Mutating a minibinder against methionine--tRNA ligase

The target is methionine--tRNA ligase, or possibly one domain of it: MTFEEILPGLKDKKKYVRTGWGGAENYVQLFDTIEQNGVALEVTPYFLINVSGEGEGFSMWSPTACDVLATDWVEVHD

The starting design is a 77-residue minibinder: SLQQNNATIKALIEIFEWMRDARHQMTVSQFQQIVDNLEDIYYYFRDDLPVDDYLLDELKDLLDDHKAILAEMKANQ

The two are predicted to dock like this:
């Protein structure tokens, strides 16, 4: 799938990954809440990338030019 | 194709407007990365792909707005 094809699913908080990443990147997903001291707080929506390995967890994500032009996007199902 | 590239720019404008609006949830370094990514994307579309001029102009305006915001954030560090 292309980037513009996945955008509706991203807005619906679906998980997507590029098959070409070939590594620790598990998926990108839209978030509109954060946890602080055990409390979920609403925030302006933003993207996070979930990563495995030594630096595992969520990091802020924005598309690069390569991501925007990529055709190897796939949905990640739980 | 021109039609595909126009659709992609419209999607990008929406995404980067969202990230601009979320800037208060970011560090200056995180927002710097967003602006750098947007700038690289803008030049790639400007120099290498067929797109409608009005969309390229809108993307440029958005990039300039992001740069102004980044400068303001750096001034407040």
């Amino acid at each position: 799938m292309t980037f513009e094809e996945i955008l509706p699913g991203l807005k619906d908080k679906k998980k997507y990954v590029r098959t070409g990443w070939g590594g620790a990147e598990n998926y990108v997903q839209l978030f509109d809440t954060i946890e602080q001291n055990g409390v979920a707080l609403e925030v302006t929506p933003y993207f996070l990338i979930n990563v495995s390995g030594e630096g595992e967890g969520f990091s802020m994500w924005s598309p690069t030019a390569c991501d925007v032009l990529a055709t190897d996007w796939v949905e990640v199902h739980d | 194709s021109l039609q595909q590239n126009n659709a992609t720019i419209k999607a990008l404008i929406e995404i980067f407007e969202w990230m601009r609006d979320a800037r208060h949830q970011m560090t200056v370094s995180q927002f710097q990365q967003i602006v750098d990514n947007l700038e690289d994307i803008y030049y790639y579309f400007r120099d290498d792909l067929p797109v409608d001029d009005y969309l390229l102009d809108e993307l440029k305006d958005l990039l300039d707005d992001h740069k102004a915001i980044l400068a303001e954030m750096k001034a407040n560090q």

All structures and outcomes here come from computation, and none has been measured in an experiment.

Trial 1. Problem: What does D21E, a longer acidic side chain in the binder's first helix, do for the design? Solution: It is expected to make little difference, so the starting design remains the incumbent. Aspartate and glutamate both only graze target T44, which suggests that the extra reach finds nothing useful. Elsewhere, binder N37 loses a hydrogen bond to the backbone of target P63.

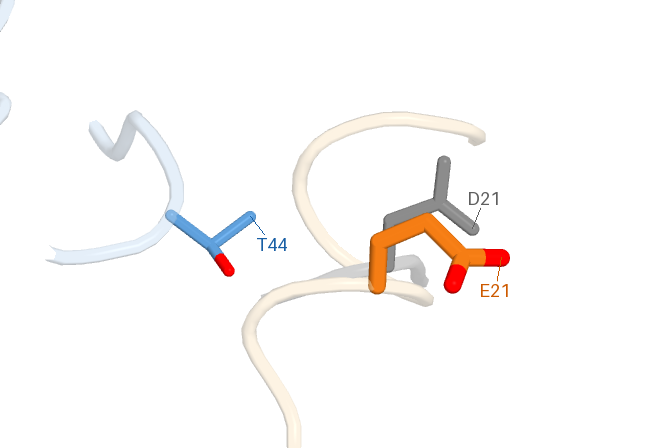
D21E beside target T44, with the old side chain in gray, the new one in orange and the target in blue. Here and below, any dashes link polar atoms that lie close in one sampled model; the text counts only contacts that most of the models share.

Trial 2. Problem: What happens when L49G removes a side chain from a binder loop? Solution: The predicted effect is neutral, and the incumbent stays. Leucine just brushes target L69, and glycine makes no lasting contact, so there seems to be little to lose in this design.

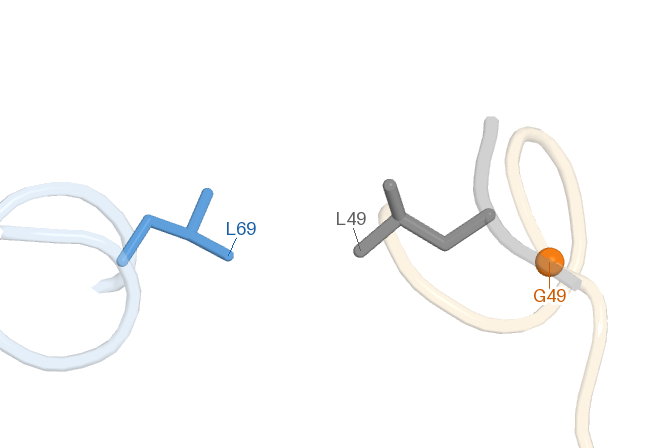
L49G shown with target L69.

Trial 3. Problem: How does M26R, in the loop between the binder's first two helices, fare? Solution: It is expected to help greatly and gives a new incumbent. Methionine rests against target M60, whereas arginine only skims target Y46 and M60. Binder Y44 gains contact with target A65, while binder I34 loses its packing against target M60. These contacts do not explain so large a gain.

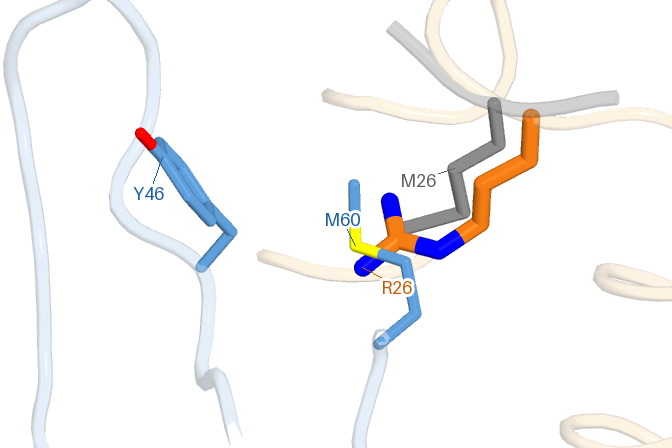
M26R near target Y46 and M60.

Trial 4. Problem: Does it matter if D40N removes a negative charge from the binder's second helix? Solution: The mutation is expected to hurt, so D40 stays. Both side chains make only glancing contact with target A65. The charge may matter through longer-range electrostatics, but the contacts offer no explanation.

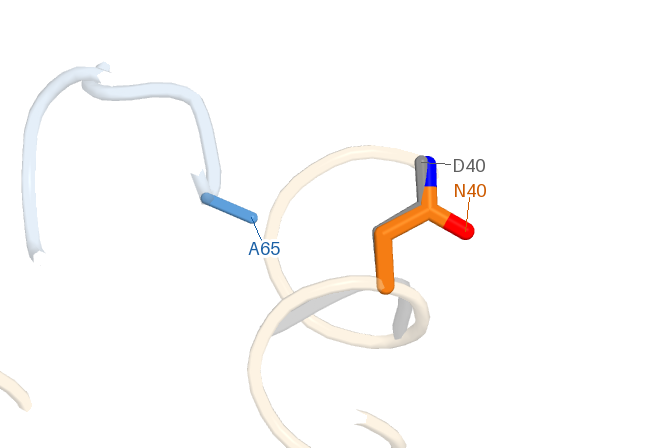
D40N next to target A65.

Trial 5. Problem: What if R26L puts a branched hydrophobic residue in the binder's loop? Solution: This is expected to hurt, and the incumbent keeps arginine. Leucine retains a faint contact with target M60 but loses the one with target Y46, and other binder residues both gain and lose contacts. Since methionine and leucine both trail arginine, the position may prefer a charged or polar side chain.

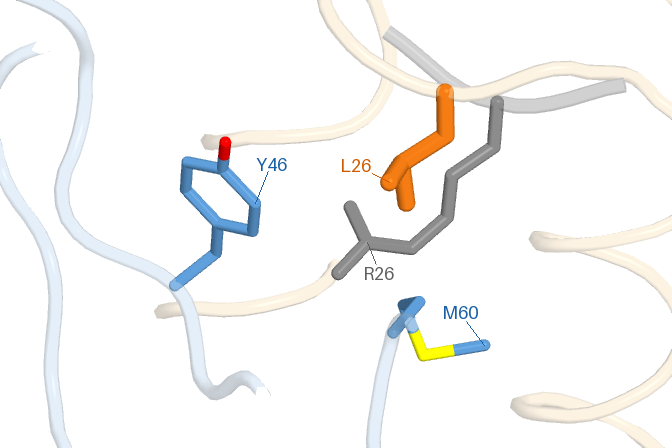
R26L near target Y46 and M60.

Trial 6. Problem: How does the binder's second helix take the polar substitution I41N? Solution: It is expected to hurt badly and is dropped. Isoleucine lies against target T64, A65 and V68. Asparagine keeps the last two and forms a hydrogen bond to the backbone of target P63, but binder N37 loses its own bond there. The likely cost is a polar amide on a largely nonpolar patch, with no net gain in hydrogen bonds.

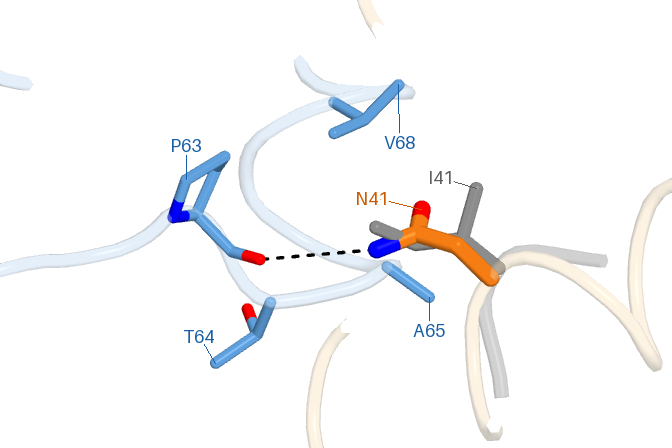
I41N among target P63, T64, A65 and V68.

Trial 7. Problem: What comes of W18M, which trades a large ring system for a flexible chain in the binder's first helix? Solution: The trade is expected to help, and it joins the incumbent. Tryptophan touches target K11, L30, T44, P45 and F47, of which methionine keeps only F47. However, binder T8 now meets target V68 and binder A11 meets target F3 and L7, though binder F45 loses target V68. The slimmer residue may let the early part of the helix settle closer.

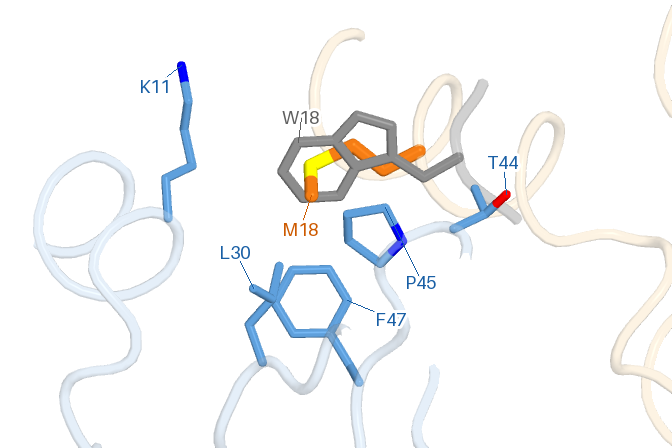
W18M with target K11, L30, T44, P45 and F47.

Trial 8. Problem: What is the effect of E14Q, an amide in place of an acid in the binder's first helix? Solution: It is expected neither to help nor to hurt, so E14 remains. Glutamate touches target L7 and forms a salt bridge with target K11. Glutamine sits against both and hydrogen bonds to the lysine, which plausibly makes up for the lost charge pair.

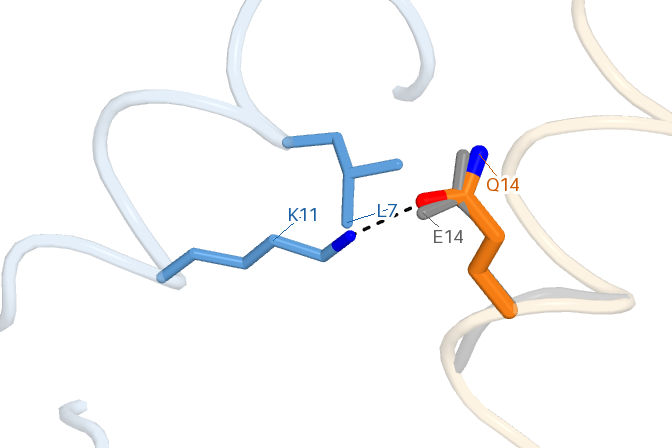
E14Q beside target L7 and K11.

Trial 9. Problem: What happens when N37Q lengthens an amide side chain in the binder's second helix? Solution: The longer residue is expected to hurt, and the incumbent stands. Asparagine hydrogen bonds to the side chain of target S62 and the backbone of target S62 and P63, while nestling against target P63 and T64. Glutamine merely grazes all three. One extra methylene probably carries the amide out of position for these bonds.

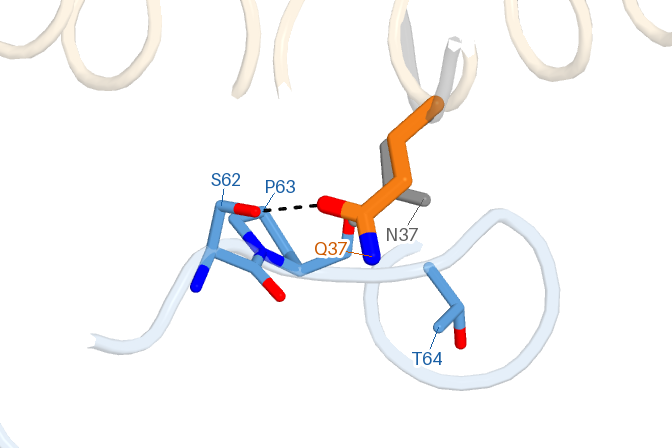
N37Q facing target S62, P63 and T64.

Trial 10. Problem: How does the design respond to F45Q, further along the binder's second helix? Solution: The mutation is expected to hurt a great deal, so phenylalanine is kept. Its ring leans on target L69, whereas glutamine contacts target A65 instead. Binder I41 also loses target V68, and binder N37 loses its bond to the backbone of target S62. The ring may both cover a nonpolar surface and steady the helix for its neighbors.

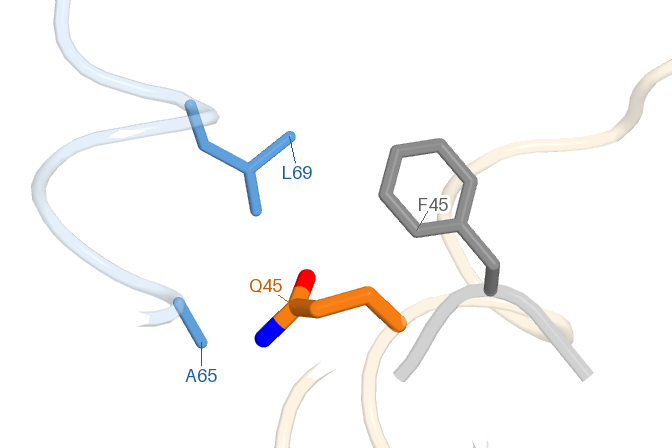
F45Q with target A65 and L69.

Trial 11. Problem: What about Y44V, a smaller side chain at the adjacent binder position? Solution: It is expected to help, and the variant becomes the incumbent. Tyrosine presses against target A65, while valine only brushes target A65 and L69. No new packing accounts for the gain, though a bulky ring may be awkward to accommodate here.

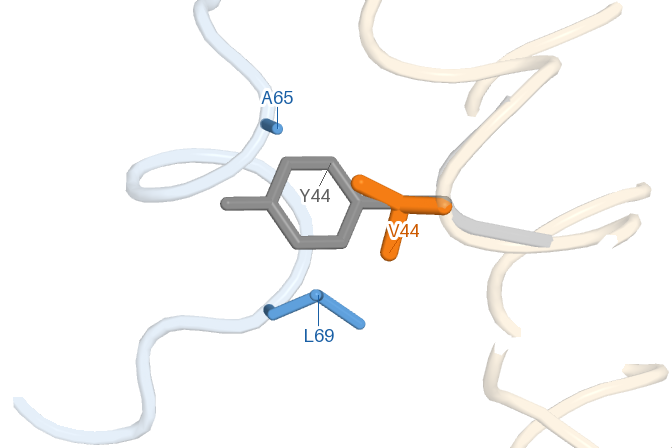
Y44V near target A65 and L69.

Trial 12. Problem: What does the added bulk of L12W do in the binder's first helix? Solution: It is expected to hurt, and leucine stays. Leucine contacts target V68, and tryptophan extends that to target F3, W61, P63 and D67. Some contacts appear further along the helix, but binder A7, T8 and E14 lose their packing against target E4, V68 and L7, respectively. The large ring may wedge that stretch away from the target.

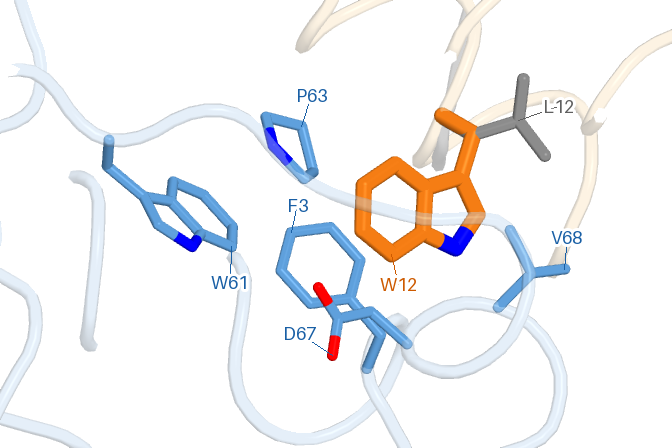
L12W among target F3, W61, P63, D67 and V68.

Trial 13. Problem: How does V44W, in the binder's second helix, compare with the incumbent? Solution: Tryptophan is expected to hurt, so valine carries on. The light touches on target A65 and L69 become real packing, yet the design does not benefit. With tyrosine and tryptophan both behind valine, this position seems to suit a compact residue better than an aromatic one.

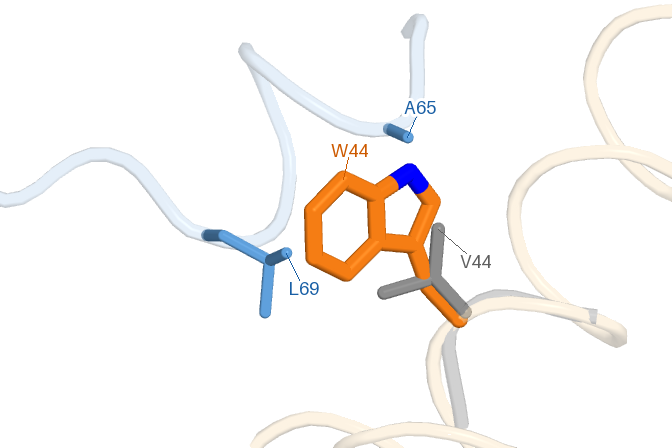
V44W near target A65 and L69.

Trial 14. Problem: What follows when F16D replaces a ring with an acid in the binder's first helix? Solution: The change is expected to hurt and is set aside. Phenylalanine lies on target P63, while aspartate has no persistent partner. Amid some gains elsewhere, binder L12, I15 and M18 lose contact with target V68, F3 and F47, respectively. A charge beside this hydrophobic face may disturb its fit.

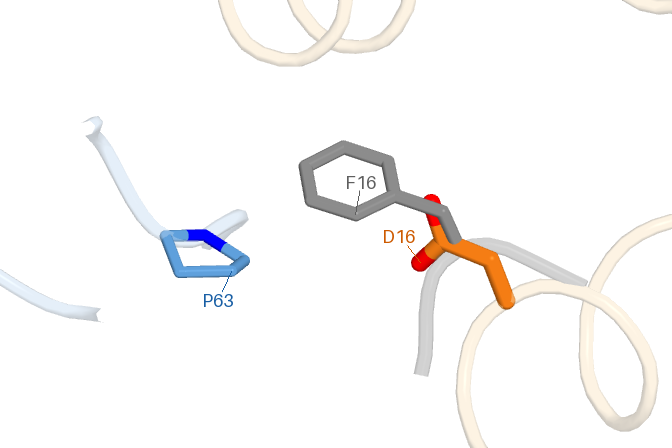
F16D beside target P63.

Trial 15. Problem: Does trimming one carbon with I34V, in the binder's second helix, change anything? Solution: The trim is expected to help, and the incumbent takes it on. Either residue only skims target S62. In the first helix, binder E14 and M18 gain packing against target K11, and binder M19 against target W61, so the benefit may come indirectly from how the helices sit.

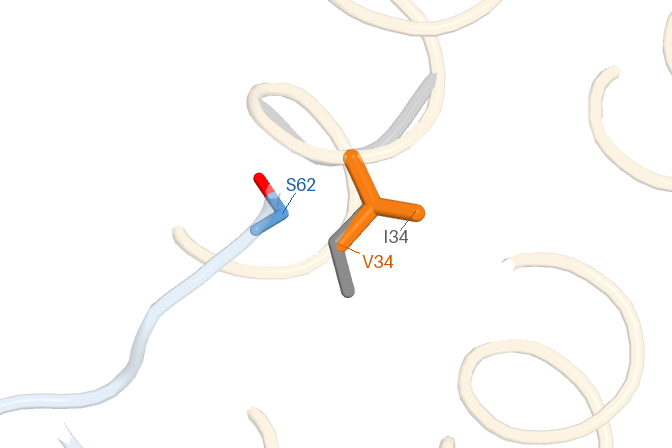
I34V next to target S62.

Trial 16. Problem: What if F16L gives the binder's first helix an aliphatic residue in place of the ring? Solution: No real change is expected, and the incumbent keeps F16. Leucine loses the contact with target P63, but binder I15 picks it up, among other shifts. Both leucine and aspartate give up that contact and only aspartate is expected to hurt, so hydrophobic character probably matters more than the ring itself.

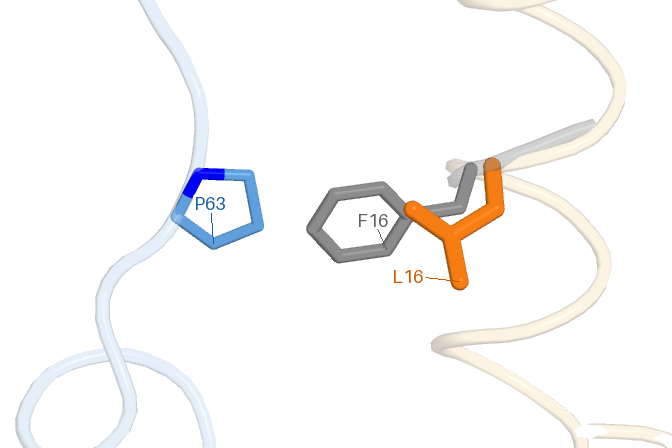
F16L beside target P63.

Trial 17. Problem: How does A11L, a larger hydrophobic residue in the binder's first helix, turn out? Solution: It is expected to hurt severely, and alanine stays. Alanine fits against target F3 and E4, whereas leucine meets target E4 and L7. Binder Q4 loses its hydrogen bond to target E4, and binder A7 and E14 lose packing against target E4 and L7, respectively. Despite new contacts further away, the helix appears to lie too close to the target here to admit leucine.

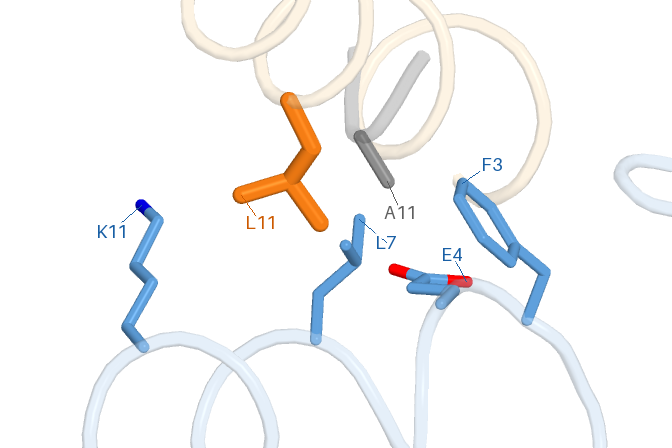
A11L with target F3, E4, L7 and K11.

The best design overall carries W18M, M26R, I34V and Y44V. It ranks far above the start, and its interface is predicted with confidence.

Its sequence is: SLQQNNATIKALIEIFEMMRDARHQRTVSQFQQVVDNLEDIYYVFRDDLPVDDYLLDELKDLLDDHKAILAEMKANQ

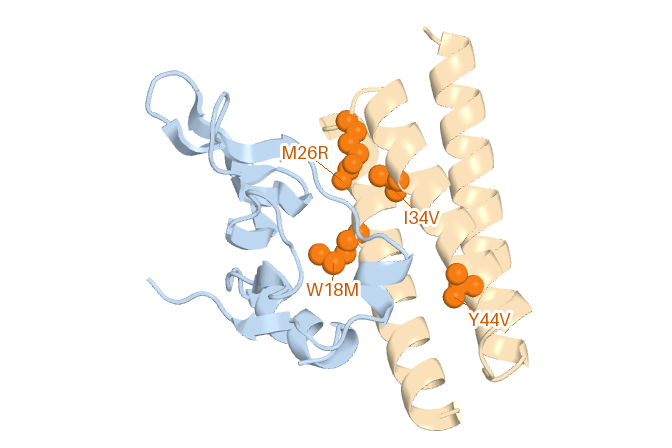
The final complex, with the target in pale blue, the binder in pale orange and the side chains that differ from the start as orange spheres.

So what does this target want from a binder? The predictions favor a first helix with a close-fitting hydrophobic face. Binder A11, L12, I15, M18 and M19 together cover target F3, L7, F47, W61 and V68. Size matters along this face: alanine is strongly preferred to leucine at position 11, and tryptophan loses to leucine at 12 and to methionine at 18, despite touching more of the target. Position 16 accepts phenylalanine or leucine, and position 14 can engage target K11 with either glutamate or glutamine.

On the binder's second helix, the predictions favor asparagine at 37 for hydrogen bonds to target S62 and P63, followed by hydrophobic I41 against target A65 and V68 and hydrophobic F45 against target L69. They also favor valine at binder positions 34 and 44 and aspartate at 40, for reasons the direct contacts leave unclear. In the loop, arginine is preferred at 26, and in the final model it rests on target M60 and hydrogen bonds to the backbone of target W61.

The predictions weigh most heavily against polar amides at binder positions 41 and 45 and added bulk at 11. They also discourage an acid at 16, a longer amide at 37, hydrophobic residues at 26, and large aromatic side chains at 12, 18 and 44.